# A nanobody against an ArsR family regulator

The surface this nanobody covers is a mostly helical patch on an ArsR family DNA-binding transcriptional regulator from Actinomycetes. It combines phenylalanines and aliphatic side chains with polar groups, glutamates and adjoining loops.

Target sequence: MTHVADLHTVLAALAEPVRLEMTRRLFVTGEAVGCAALYDTVTKATASHHFKILREAGIVERHALGQGAAYTLRFEEVEAAYPGLLAAVLNAAPTR

Starting nanobody: EVQLVESGGGLVQAGGSLRLSCVASGILVSKHQLAWYRQPPGNERDWVATILESVIVYADSVKGRFTVSRDNAKNTLYLQMNSLEPEDTATYYCWDVDTKIWGQGTLVTVSS

Structure prediction before any mutation:
């Protein structure tokens, strides 16, 4: 079970606009099946790279589904490690 | 069985306020991720806000005007809507993110 990364790593993971929007969408909907549900403007390969960064930072969890994957926000773990971070970051970010 | 019942909709003048309620059964509002959506006449449902535990995230169009809260003893989710505009006219729905169950909706009409 992966721990949430140190603050520097978590903030770096969230600083990129695509990853911030992916994280926001996961919070809003609770789960995403496949990559397409979480991005509009990047390729599937680029989206997979961004998910890997979020996963390695301990922010999201990937669940294998046959030929694809579902992603969830590790909300409880991130909130426990950094109380208030998600509320501040997700409410401050404009959509996109 | 999970059931969500919205109420509190009605006709209100622009600039006015209204509080919507969503009474839940079959789940605990304190334990579930819940959301408000709205469907303007002739349009698709738009996301309004989502709450999980102490974290609430709002759509940009309602930030500062709408507030989500819960009353755990009444198992009820609220949407306080202030500074209402005609563009806020819609049927408002609560949605349980975890079970994918929608409420029946309550109509809000904002007149100028």

All structures and binding outcomes here are computed predictions, and none is an experimental measurement. Numbering runs sequentially along each chain, without an antibody scheme, and residues belong to the binder unless marked as the target's. Each trial is compared with the parent, the best design so far.

## CDR2 and the target's aromatic patch

Trial 1 makes T50F+L52F+V57Q+K100N, and the modelled interface deteriorates sharply. In the parent, CDR2 residues T50, L52 and V57 all lie against target F27. Two added rings and a polar glutamine may disrupt that fit, but the variant has no reliable placement to inspect.

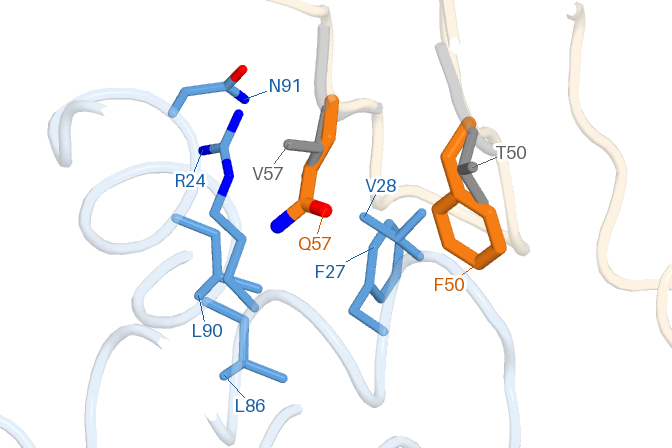
V57Q and T50F overlaid on the parent's pose near target F27, V28 and L90, with old side chains gray, new ones orange and target residues blue. Dashes in these pictures mark polar contacts in a single prediction; some don't hold up in repeat predictions, and the text doesn't count them.

With V55R alone, trial 2 brings a large deterioration. V55 sits against target F27, F75 and A87, and the arginine variant cannot be placed confidently. In this parent, a long charged side chain seems a poor replacement for that compact hydrophobic contact.

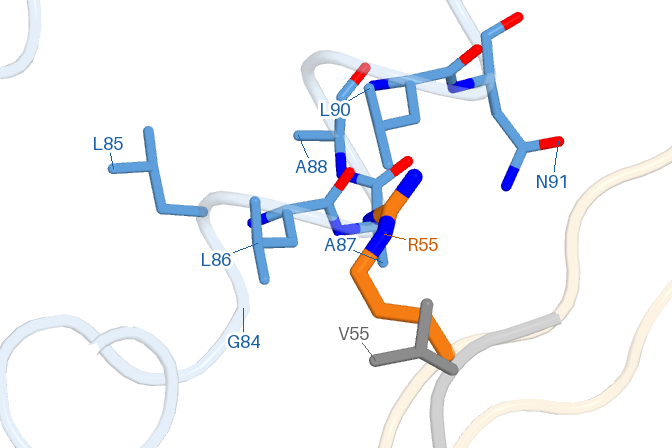
V55R overlaid on the parent's pose near target G84, A87 and L90.

Trial 3 tries L52D+V55P+I56L, and the modelled interface deteriorates badly. No dependable pose emerges. Aspartate would put negative charge beside target F27 and F75, while proline might distort the backbone leading to I56's hydrogen bond with target N91.

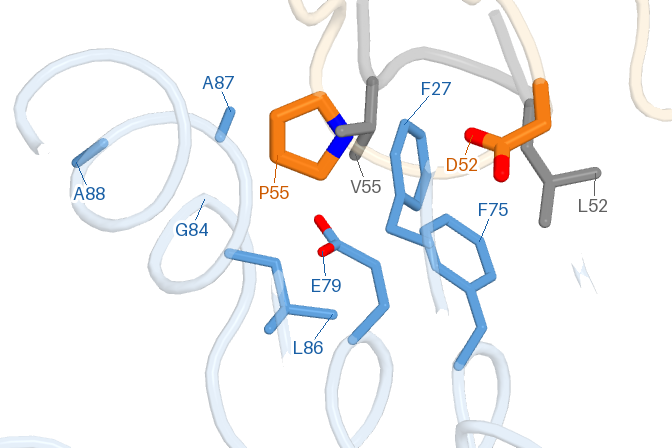
V55P and L52D overlaid on the parent's pose near target F27, F75 and A87.

In trial 4, S30E+L52R+V97T improves the modelled interface and becomes the parent. R52 keeps leucine's contacts with target F27 and F75 and adds a salt bridge to target E76. Arginine suits such a spot because it can lie along rings while presenting a charged tip. In CDR3, T97 settles against target G30, whereas CDR1 position 30 has no lasting contact before or after. R52 is a plausible contributor, though it is not isolated.

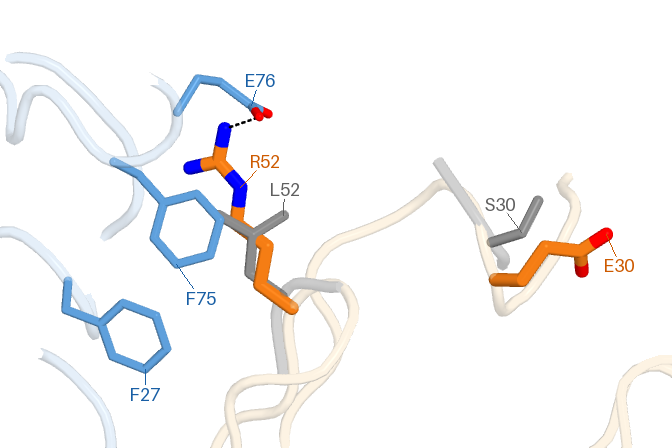
L52R and S30E, shown with target F27, F75 and E76.

## The CDR2 strand and the CDR3 edge

Trial 5 applies E30S+R52L+V57L+T97V, and the modelled interface deteriorates steeply. This amounts to the starting design plus V57L. The bridge to target E76 goes, as do the backbone hydrogen bonds from I56 and Y58 to target N91. L57 touches the same residues as valine, so its extra bulk may be nudging the strand away.

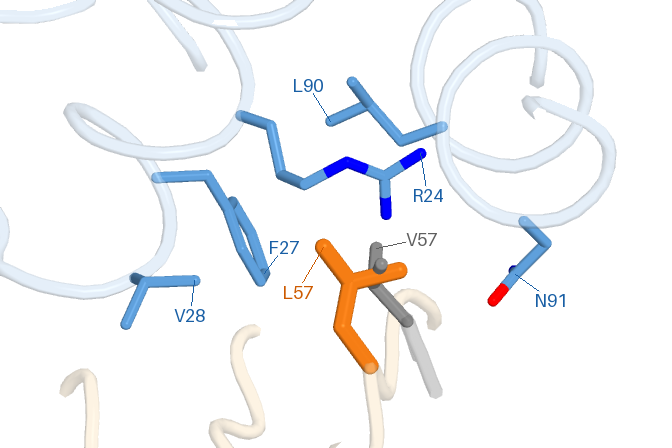
V57L beside target F27, L90 and N91.

R52L+I56A+V57L, in trial 6, also causes a large deterioration. A56 keeps the backbone bond to target N91, but position 52 loses its salt bridge and Y58 its backbone bond to target R24. New contacts between framework D60 and target T95 apparently do not compensate.

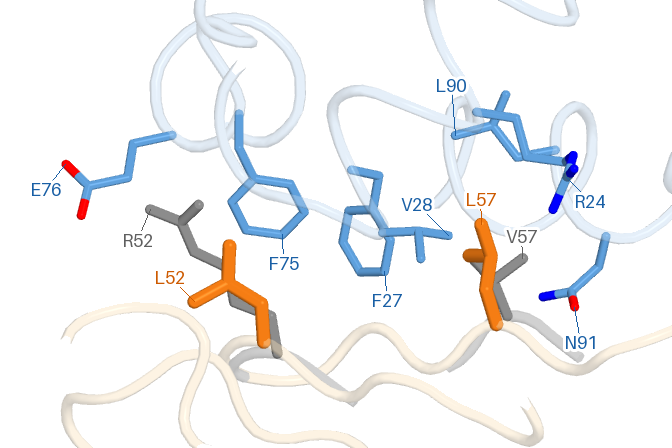
V57L and R52L with target F27, F75, E76 and N91.

For trial 7 the substitutions are T50S+R52G+K100Y, and the modelled interface deteriorates severely. Glycine removes the side chain covering target F27 and F75, and tyrosine cannot reproduce K100's salt bridge to target E31. Either could matter, but the new contacts are unknown because the pose is uncertain.

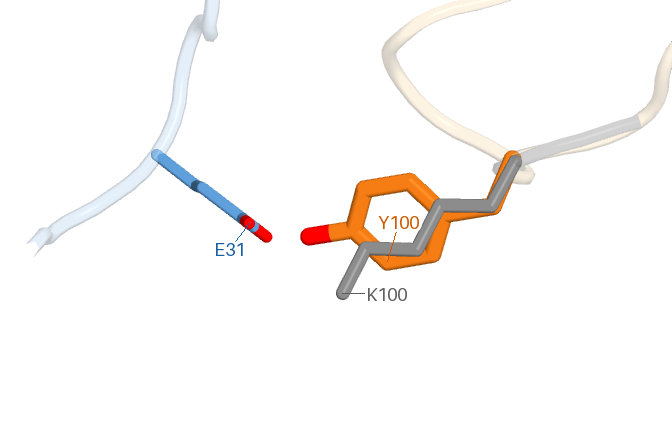
K100Y overlaid on the parent's pose beside target E31.

Trial 8 combines T50D+I56L+Y58D+A59G, with another large deterioration. The parent's strand bonds through its backbone to target R24 and N91, while the variant finds no trustworthy position. Glycine may loosen that strand, and D50 would put a charge where threonine meets target F27.

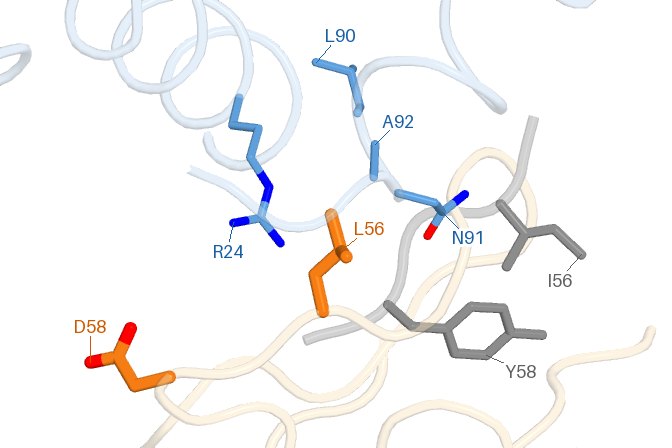
Y58D and I56L overlaid on the parent's pose near target R24 and N91.

Under R52Y+I56Y+T97K+K100N, trial 9, the modelled interface deteriorates greatly. Y52 retains the aromatic contacts but offers target E76 a hydrogen bond in place of a salt bridge, and N100 lets go of target E31. The binder also shifts. Y56 still bonds to target N91 and S54 gains a bond there, but V57 and Y58 lose their hold on it.

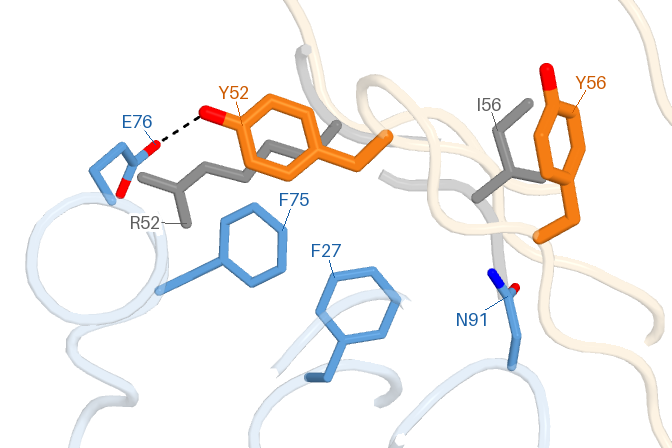
R52Y and I56Y with target F27, F75, E76 and N91.

Trial 10 makes T50Y+V55A+I56Q+Y58H, and again the modelled interface deteriorates sharply. Tyrosine may crowd target F27 where T50 fits, while alanine would cover less of target F75 and A87 than valine. Without a credible pose, both ideas remain guesses.

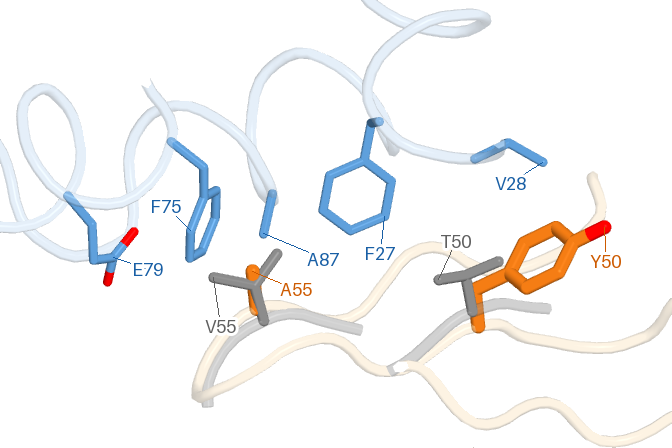
V55A and T50Y with target F27, V28, F75 and A87.

## The CDR2 turn and the target's acidic rim

In trial 11, R52S+E53M+Y58R makes the modelled interface deteriorate heavily. Replacing E53 removes a negative charge near target E76, which might help, but serine is too short to reproduce R52's ring contacts and salt bridge. The variant has no reliable placement, so the effects stay unresolved.

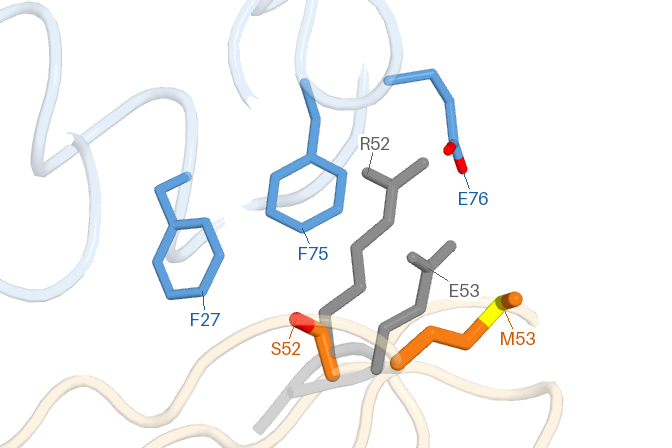
R52S and E53M overlaid on the parent's pose near target F27, F75 and E76.

Trial 12 introduces S54G+I56T+T97I, and the modelled interface deteriorates, though less drastically. T56 preserves the bond to target N91, but I97 only grazes target V28, T29 and G30, where threonine rested against the last. R52 trades its bridge to target E76 for bonds to the backbone of target L26 and F27, and Q33 loses its bond to target F27.

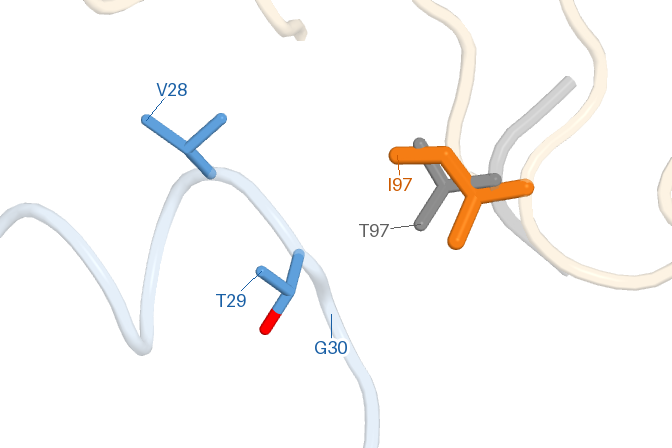
T97I beside target V28, T29 and G30.

R52T+I56Q+K100R follows in trial 13, where the deterioration is large. The prediction settles on no clear pose. Since R100 conserves charge and position 56 binds through its backbone, the loss of R52's reach across target F75 to E76 is a reasonable suspect.

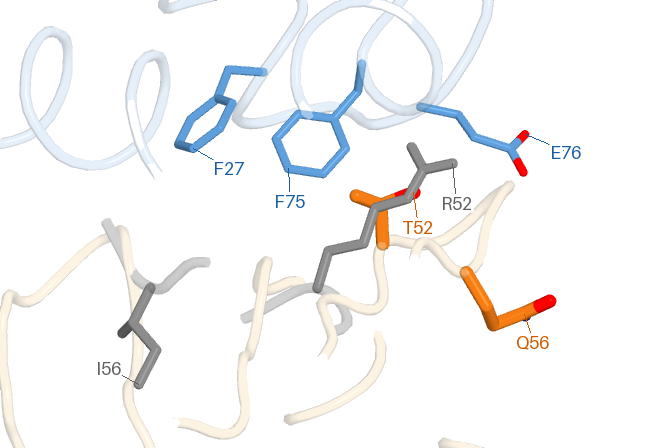
R52T and I56Q, shown with target F27, F75 and E76.

Trial 14 combines E53G+V55R+I56A+T99S, and the modelled interface improves, so all four carry forward. R55 gives up valine's contact with target F27, lies along target F75, G84 and A87, and forms a salt bridge with target E79. G53 removes the like charge near target E76, A56 keeps its backbone bond, and position 99 stays out of steady contact. V55R alone was very damaging in trial 2, so context matters. Perhaps glycine lets the turn accommodate arginine, although the parent differs too.

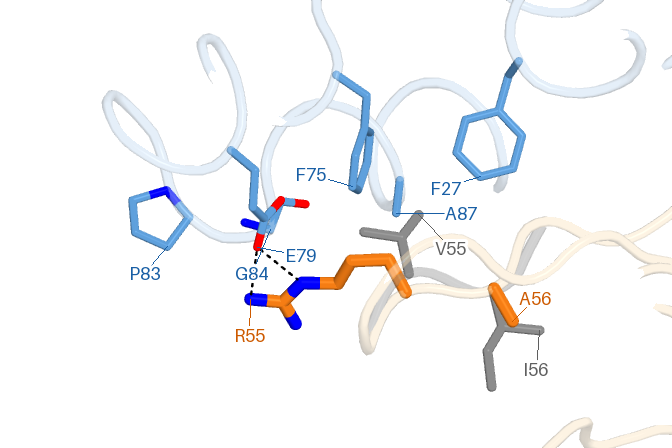
V55R and I56A with target F75, E79, G84 and A87.

With R52K alone in trial 15, the modelled interface deteriorates. In this parent, R52 no longer bridges to target E76, but touches target F27 and F75 and hydrogen-bonds to the backbone of the former. Lysine gains the salt bridge and loses both interactions with target F27. That suggests arginine's flat, hydrogen-bonding guanidinium group matters more here than charge alone.

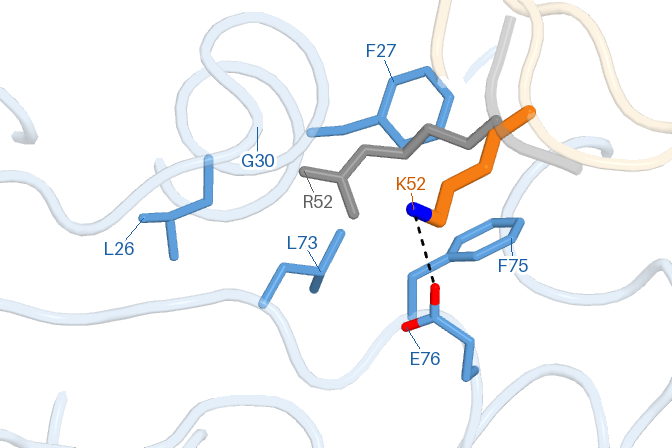
R52K among target F27, F75 and E76.

## CDR1, CDR2 and CDR3 around the target's helix end

Trial 16 makes only Q33G, which improves the modelled interface and is kept. This CDR1 glutamine merely brushes target F27 and G30, and glycine makes no lasting contact. The gains appear elsewhere: T50 now touches target V28 and bonds to its backbone, while V57 regains target N91. Removing the side chain probably lets CDR2 sit closer.

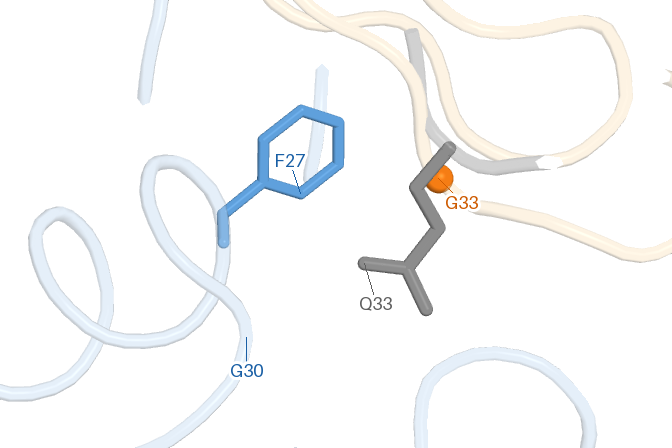
Q33G near target F27 and G30.

In trial 17, G53M+R55V+W95F+T97I makes the modelled interface deteriorate sharply. M53 contacts target F75 and E76, but V55 cannot keep the salt bridge to target E79. In CDR3, F95 loses tryptophan's contact with target T29, I97 only skims that residue, and K100 loses its bond to that backbone. Losses on either side could contribute.

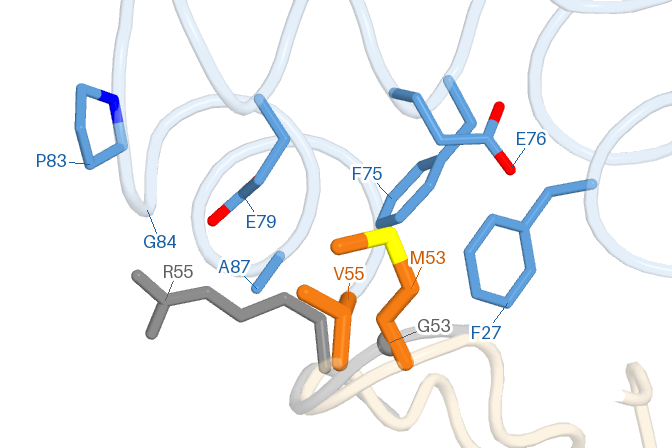
R55V and G53M with target F75, E76, E79 and A87.

## The whole interface

The best design comes from trial 16 and carries S30E+Q33G+L52R+E53G+V55R+I56A+V97T+T99S. Its modelled interface is confidently predicted and greatly improved over the start.

Final sequence: EVQLVESGGGLVQAGGSLRLSCVASGILVEKHGLAWYRQPPGNERDWVATIRGSRAVYADSVKGRFTVSRDNAKNTLYLQMNSLEPEDTATYYCWDTDSKIWGQGTLVTVSS

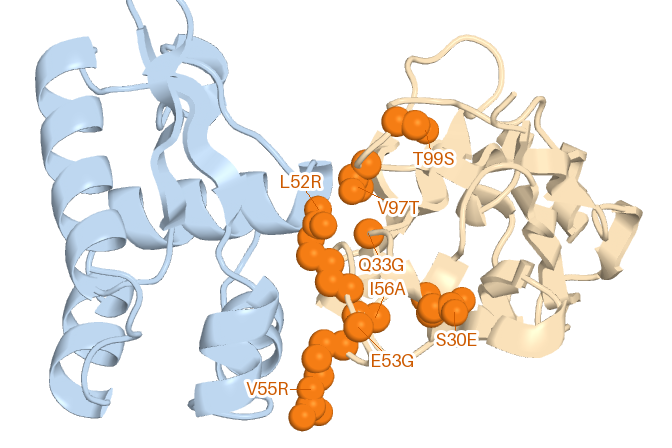
The final complex, with the target pale blue, the binder pale orange and side chains that differ from the start as orange spheres.

The predictions favor an interface carried by CDR2. Arginine at 52 covers target F27 and F75 while bonding to the backbone. Arginine at 55 reaches target E79, and is favored in a background that includes G53. Compact T50 and V57 flank target F27, and the backbones of 56 and 58 hold target N91. Glycine at 33 appears to leave room for this fit.

Around that core, W95, T97 and K100 meet target T29, while framework W47, D60 and K63 meet target V28, T95 and N91, respectively.

The predictions disfavor replacing R52, even with lysine. They also argue against rings or acid at 50, larger side chains at 57 and isoleucine at 97, though that evidence comes only from combined substitutions.